Client: The target is a bacterial addiction module toxin of the RelE/StbE family. The site is a patch of beta strands and neighboring loops.

Target: MGMRIIAFSTLRDYADKHPAAKVALIRWHTVMKAGTFASMSEVQSAFPKAKVLNADRVRFPISGGNYRLIAAFDFEKQIVFVKFLGAHAEYDAVDALTVSQY

Starting minibinder: MTFEELMRLVRRARRAGKSIRQAKDILLAILDEAEAKGDAESIHGVPRALNEAHEMNRRERRRAQ

Predicted complex (target, then binder):
């Protein structure tokens, strides 16, 4: 019904290691799994503080911006790929448009 | 199926003329079946293969531009 998240285990493992991010990651997952997003506009409506990076990538602030999540979207297939998840300082060290940590 | 086996399947489909979009459909069908029957190997391997296929599609779109 909603988006297929690739991969839930990535979120779970990160949340287990970073308790400060856990509640926010659970919320992100819940909204993403329940939602049917057909466009970037719909993603931004559900996550007003998210920033569209290019044609398929969005950066999400997690836990007040202390963490960043980069996801790539395939709206046709209803898939969201987690490409990066890390603290703000780690995000500064990657190329947000090309990172594929997972 | 392992990630390596799944990528061989993707490359074979591509050599046979299928698009990357069609390859993603094949992988999604494999994932659906694996989840239904508890095939842990495929449940873990298919996400990696889907991610790689998505990156292949992005690279191909860039070259076509």
């Amino acid at each position: 019904m909603g988006m297929r998240i690739i991969a839930f285990s990535t979120l779970r493992d990160y949340a287990d290691k970073h308790p400060a991010a856990k509640v926010a990651l659970i919320r992100w997952h819940t909204v993403m799994k329940a939602g049917t997003f057909a466009s970037m506009s719909e993603v931004q409506s559900a996550f007003p503080k998210a920033k569209v990076l290019n044609a398929d990538r969005v950066r999400f602030p997690i836990s007040g911006g202390n963490y960043r999540l980069i996801a790539a979207f395939d709206f046709e297939k209803q898939i969201v790929f987690v490409k990066f998840l890390g603290a703000h300082a780690e995000y500064d060290a990657v190329d947000a448009l090309t990172v594929s940590q997972y | 199926m392992t990630f390596e086996e799944l990528m061989r399947l993707v490359r074979r489909a591509r050599r046979a003329g299928k698009s990357i979009r069609q390859a993603k459909d094949i992988l999604l069908a494999i994932l659906d079946e694996a989840e239904a029957k508890g095939d842990a190997e495929s449940i873990h391997g298919v996400p990696r293969a889907l991610n790689e296929a998505h990156e292949m599609n992005r690279r191909e779109r860039r070259r076509a531009q």

Consultant: The binder meets that patch with its second and third helices. All structures and binding changes here are computed, with no confirmation by measurement.

Client: The first mutant is R58M, in helix 3, where Arg58 has no steady target contact. What happens?

Consultant: Predicted affinity increases greatly, making this the incumbent, the best design so far and the base for further edits. Met58 rests against target Asp56, probably adding useful packing. Elsewhere, binder Arg21, Glu35 and Asn51 gain contacts with target Glu76, Arg4 and Tyr102, respectively.

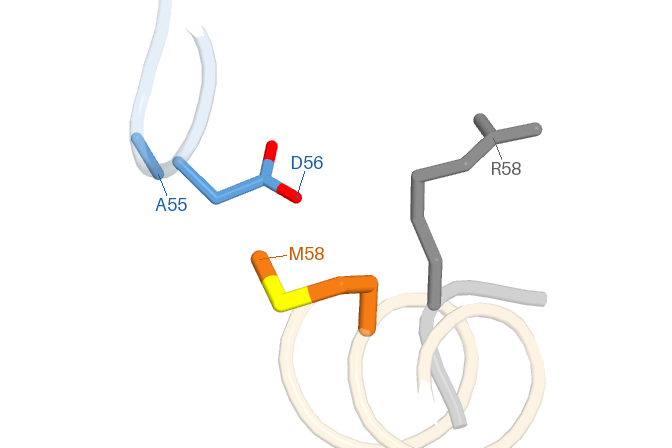
R58M near target Ala55 and Asp56, with the old side chain gray, the new one orange and target residues blue. Throughout, dashed lines are the polar contacts of just the one model drawn; some don't hold up in repeat predictions, and the text doesn't count them.

Client: What about E35Y/M58N? Glu35, in helix 2, forms a salt bridge with target Arg4, and Met58 touches target Asp56.

Consultant: The pair is predicted to destabilize the complex severely. Asn58 hydrogen-bonds to Asp56, but Tyr35 finds no lasting partner. Losing either the charge pair or the methionine packing could be responsible.

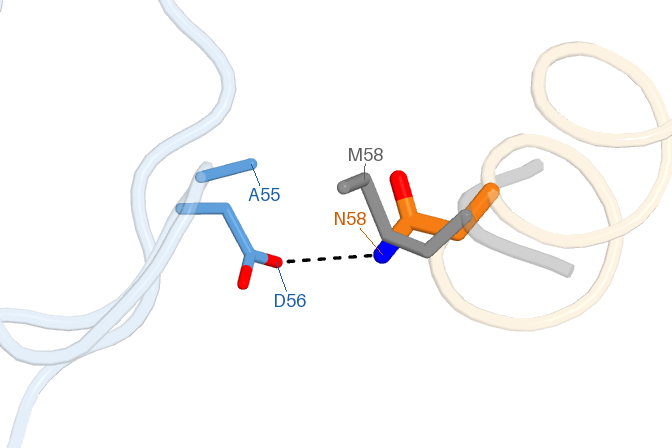
M58N beside target Ala55 and Asp56.

Client: D25S/E35D changes helix 2 acids that pair with target Lys77 and Arg4, respectively.

Consultant: That is expected to hurt badly. Ser25 hydrogen-bonds to Lys77, while the shorter Asp35 has no steady contact. Binder Arg48 gains packing against target Tyr102, apparently too little to replace the salt bridges.

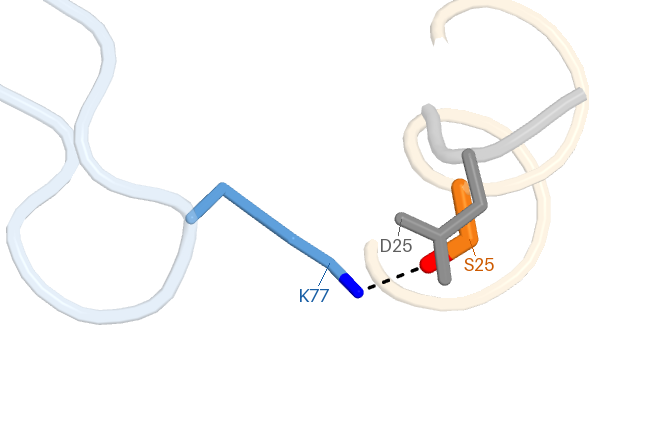
D25S with target Lys77.

Client: And L31Q/H54D? Leu31, in helix 2, touches target Arg4. His54, in helix 3, hydrogen-bonds to target Asp56 and lies against Asp74 and Phe81.

Consultant: Predicted affinity decreases sharply. The mutant cannot be placed reliably, so its contacts are unknown. An aspartate near the target's acids may be repelled, though neither edit is tested alone.

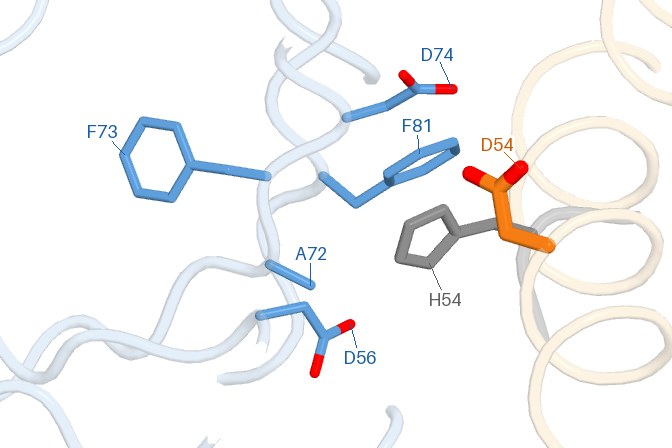
H54D laid onto the incumbent's pose, among target Asp56, Asp74 and Phe81.

Client: E35D/N51M shortens the acid paired with target Arg4 and replaces Asn51, in helix 3, which touches target Phe81 and Tyr102 and hydrogen-bonds to Lys83.

Consultant: Together they are predicted to destabilize the complex greatly. Met51 keeps the aromatic contacts and reaches target Ile6, but the Lys83 bond disappears, as does the salt bridge from position 35. Extra nonpolar contact seems a poor trade for those.

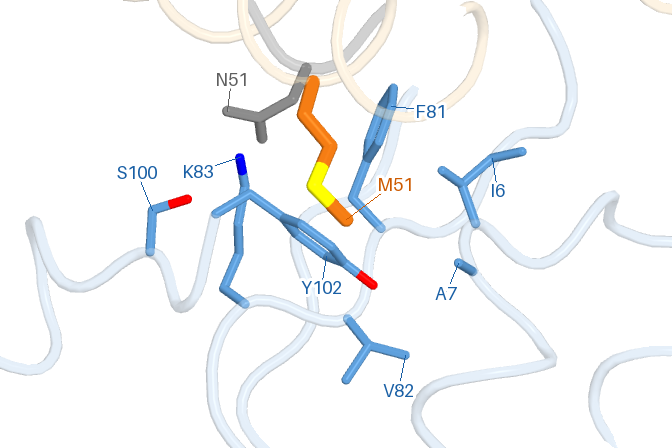
N51M among target Ile6, Phe81, Lys83 and Tyr102.

Client: How does D25L fare alone? Asp25 makes a salt bridge with target Lys77.

Consultant: It is expected to hurt. Leu25 still lies against the lysine but cannot complement its charge, which is probably what this position contributes.

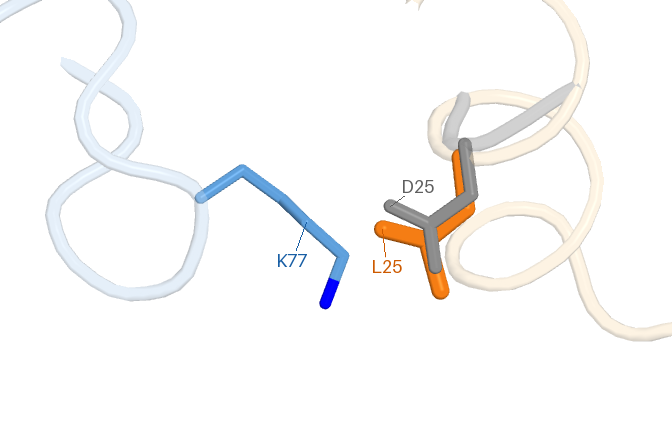
D25L beside target Lys77.

Client: Next is N51S/E55D, in helix 3. Asn51 contacts target Phe81, Lys83 and Tyr102, while Glu55 pairs with Lys83 and sits near the like-charged target Asp56.

Consultant: Predicted affinity increases, and both edits join the incumbent. Ser51 still touches Phe81, hydrogen-bonds to Lys83 through side chain and backbone, and bonds to the backbone of Tyr102. Asp55 remains near Asp56 but bridges to target Arg57 as well as Lys83. The shorter side chains may fit this polar network better, although binder Leu50 loses touch with target Ile6.

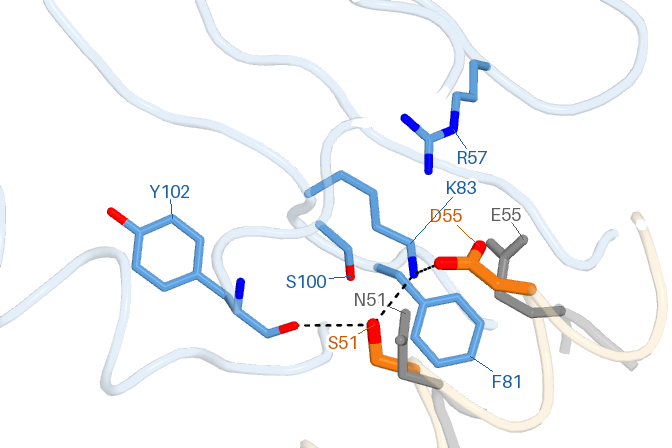
N51S/E55D with target Arg57, Phe81, Lys83 and Tyr102.

Client: D32E lengthens a helix 2 acid that pairs with target Arg4. Does that matter?

Consultant: The edit is predicted to destabilize the complex. Glu32 keeps the bridge, but binder Leu31 and Glu35 lose Arg4, and binder Pro47 loses target Ile6. The added length probably disturbs its neighbors' fit.

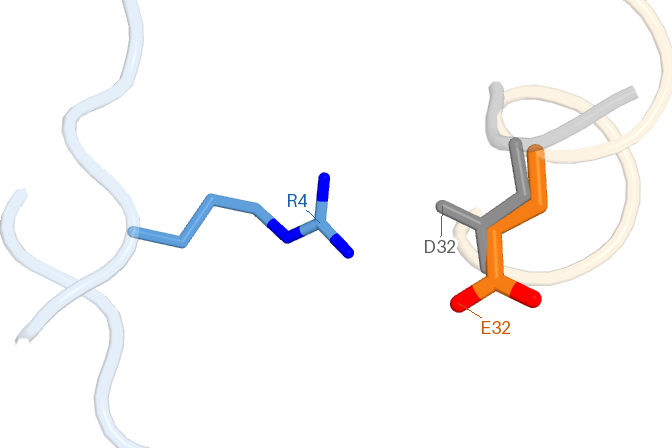
D32E beside target Arg4.

Client: And R21L/D25A? Arg21, in helix 2, packs and pairs with target Glu76, and its backbone hydrogen-bonds to target Lys77, the partner of Asp25.

Consultant: Predicted affinity decreases steeply. Leu21 leans on Lys77 and Ala25 only grazes it. Stripping polar bonds from this charged loop is the likely cost.

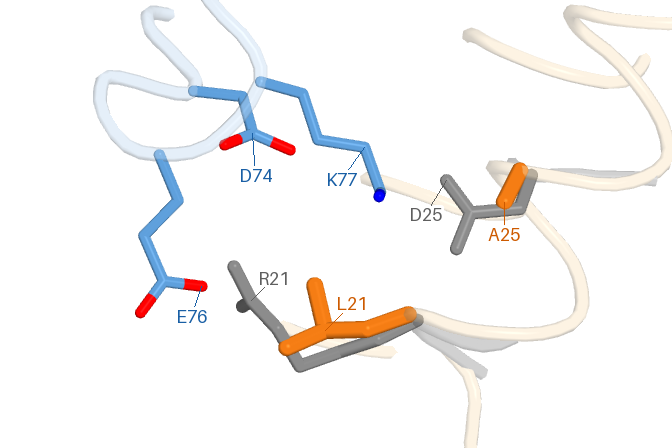
R21L/D25A near target Asp74, Glu76 and Lys77.

Client: L28W/D55S alters Leu28, which lies against target Arg4 and Ile79 from helix 2, and Asp55, the partner of target Arg57 and Lys83.

Consultant: This is expected to hurt greatly, and no trustworthy arrangement of the complex emerges. Tryptophan may be too bulky, and serine lacks the charge for salt bridges, but there are no contacts to confirm either idea.

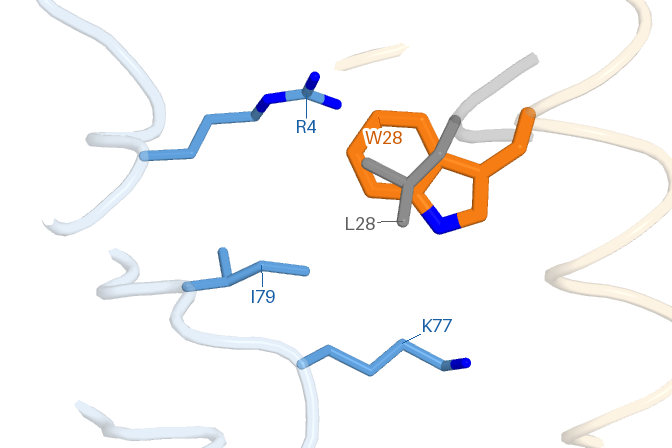
L28W with target Arg4, Lys77 and Ile79.

Client: What of L28M/L50F? Leu28 touches target Arg4 and Ile79, and Leu50, in helix 3, touches target Phe81.

Consultant: Predicted affinity decreases. Met28 keeps the same partners, and Phe50 reaches target Ile6 and Ile79 besides Phe81, so the contacts do not explain the decline.

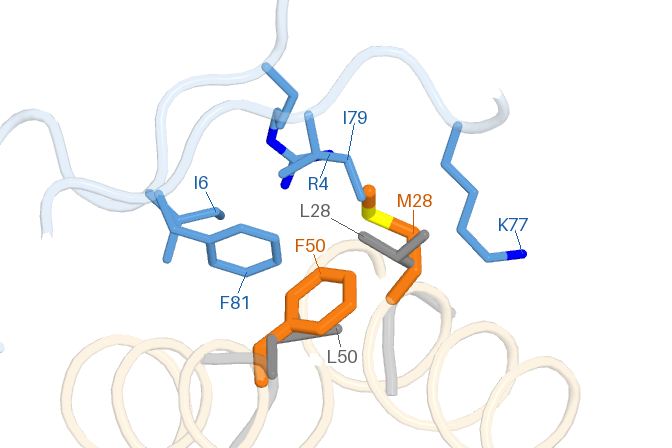
L28M/L50F among target Arg4, Ile6, Ile79 and Phe81.

Client: In F3Y/R21S, Phe3 of helix 1 has no steady target contact, while Arg21 engages target Glu76 and Lys77.

Consultant: The pair is predicted to stabilize the complex, giving a new incumbent. Ser21 gives up Glu76 but hydrogen-bonds to Lys77 through both backbone and side chain. Tyr3 stays off the interface, so the serine is the likelier cause, though nothing isolates it.

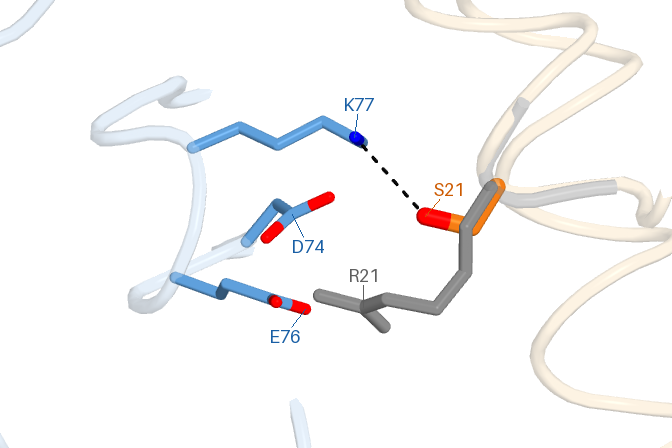
R21S near target Asp74, Glu76 and Lys77.

Client: L31I swaps the leucine resting on target Arg4 for its isomer.

Consultant: That is expected to hurt. Ile31 only brushes target Arg4 and Ile6, and binder Pro47 loses Ile6. Branching close to the backbone may shift how the helices sit.

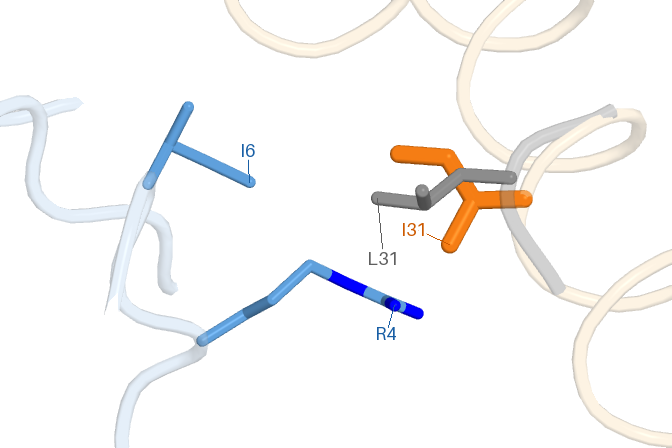
L31I beside target Arg4 and Ile6.

Client: And K24R? Lys24, in helix 2, forms a salt bridge with target Asp74 and lies along target Lys77.

Consultant: Predicted affinity decreases greatly. Arg24 retains the bridge but not the packing, and binder Ser21 loses its backbone bond to Lys77. The broader guanidinium group perhaps crowds this loop.

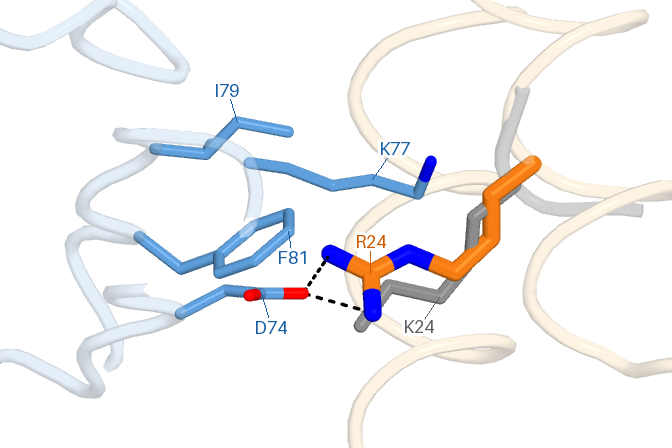
K24R among target Asp74, Lys77, Ile79 and Phe81.

Client: K24M/L31G replaces that same lysine, next to target Asp74 and Lys77, and the leucine on target Arg4.

Consultant: Predicted affinity is essentially unchanged, so the incumbent stays. Met24 touches Lys77 without the salt bridge, and Gly31 has no steady partner. Binder Glu35 and Pro47 lose their contacts with target Arg4 and Ile6, and Ser51 its bond to target Tyr102. New packing may compensate: binder Arg48 and Ser51 against Tyr102, and His54 against target Asp56.

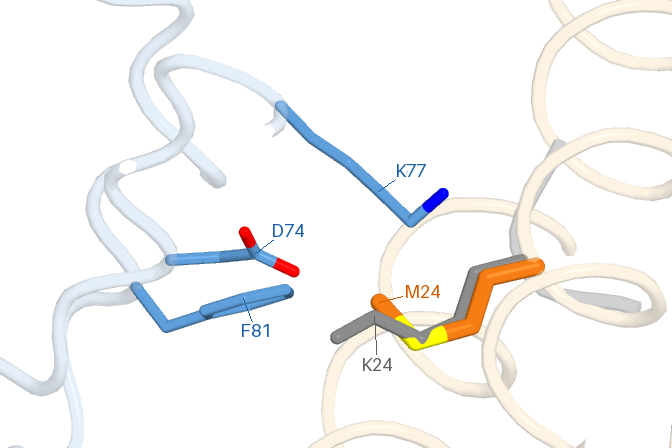
K24M with target Asp74, Lys77 and Phe81.

Client: How about L28K/D55L? Leu28 sits against target Arg4 and Ile79, and Asp55 pairs with target Arg57 and Lys83.

Consultant: These edits are predicted to destabilize the complex severely, leaving the binder's placement uncertain. Plausibly both mismatch their surroundings, putting a positive charge beside Arg4 and a nonpolar group between basic residues.

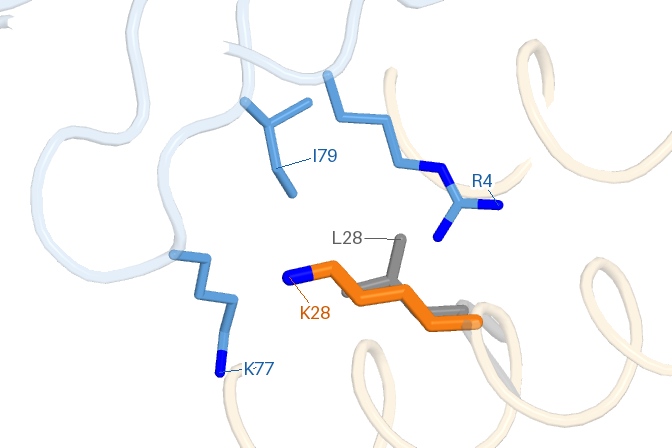
L28K laid onto the incumbent's pose, near target Arg4, Lys77 and Ile79.

Client: K24Q/L31V revisits the lysine contacting target Asp74 and Lys77, and the leucine contacting target Arg4.

Consultant: It is expected to hurt badly. Gln24 touches Lys77 but loses Asp74, Val31 hardly reaches Arg4, and binder Pro47 leaves target Ile6. K24M/L31G tolerates similar losses, so the difference may lie in valine's branching or the lack of compensating packing.

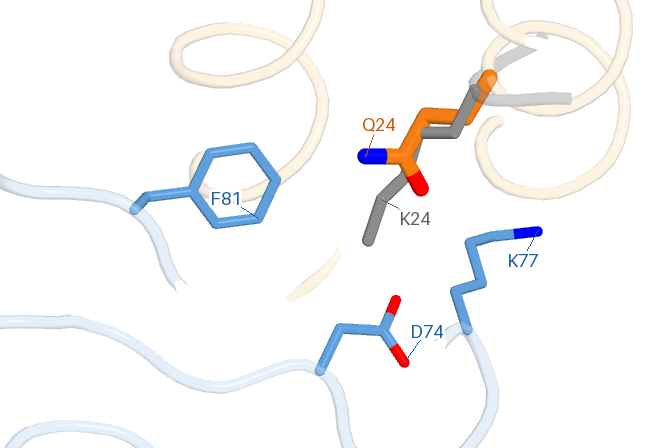
K24Q with target Asp74, Lys77 and Phe81.

Client: Which design comes out best overall?

Consultant: The one carrying F3Y/R21S/N51S/E55D/R58M, with a confidently modelled interface and predicted affinity far above the start: MTYEELMRLVRRARRAGKSISQAKDILLAILDEAEAKGDAESIHGVPRALSEAHDMNMRERRRAQ

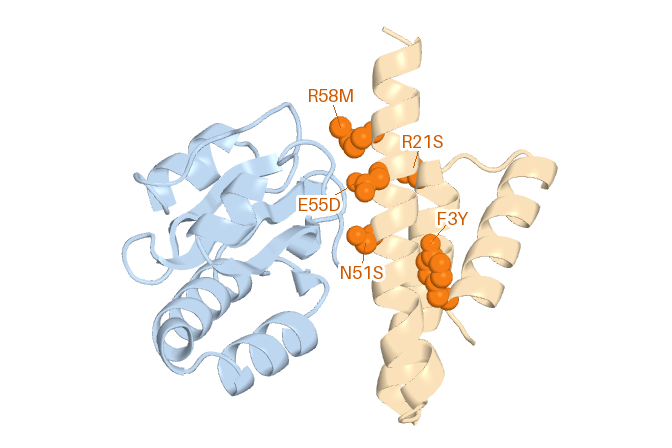
The final complex, with the target pale blue, the binder pale orange and side chains that differ from the start as orange spheres.

Client: So what does this target want from a binder?

Consultant: The predictions favor acids of the appropriate length facing its basic residues: Asp25 at target Lys77, Asp32 and Glu35 at target Arg4, and Asp55 at target Arg57 and Lys83. They also favor small hydrogen-bonding serines at 21 and 51, with His54 and Met58 beside target Asp56. Between these, binder Leu28, Pro47 and Leu50 cover the target's nonpolar Ile6, Ile79 and Phe81. Several of these preferences rest on paired edits.

They disfavor removing those acids, arginine at 24 and beta-branched residues at 31, although Lys24 and Leu31 can give way together to methionine and glycine. Mutants with bulk or charge at 28, or an acid at 54, also fare poorly. Even conservative swaps can lower predicted affinity, so length and shape deserve as much attention as charge.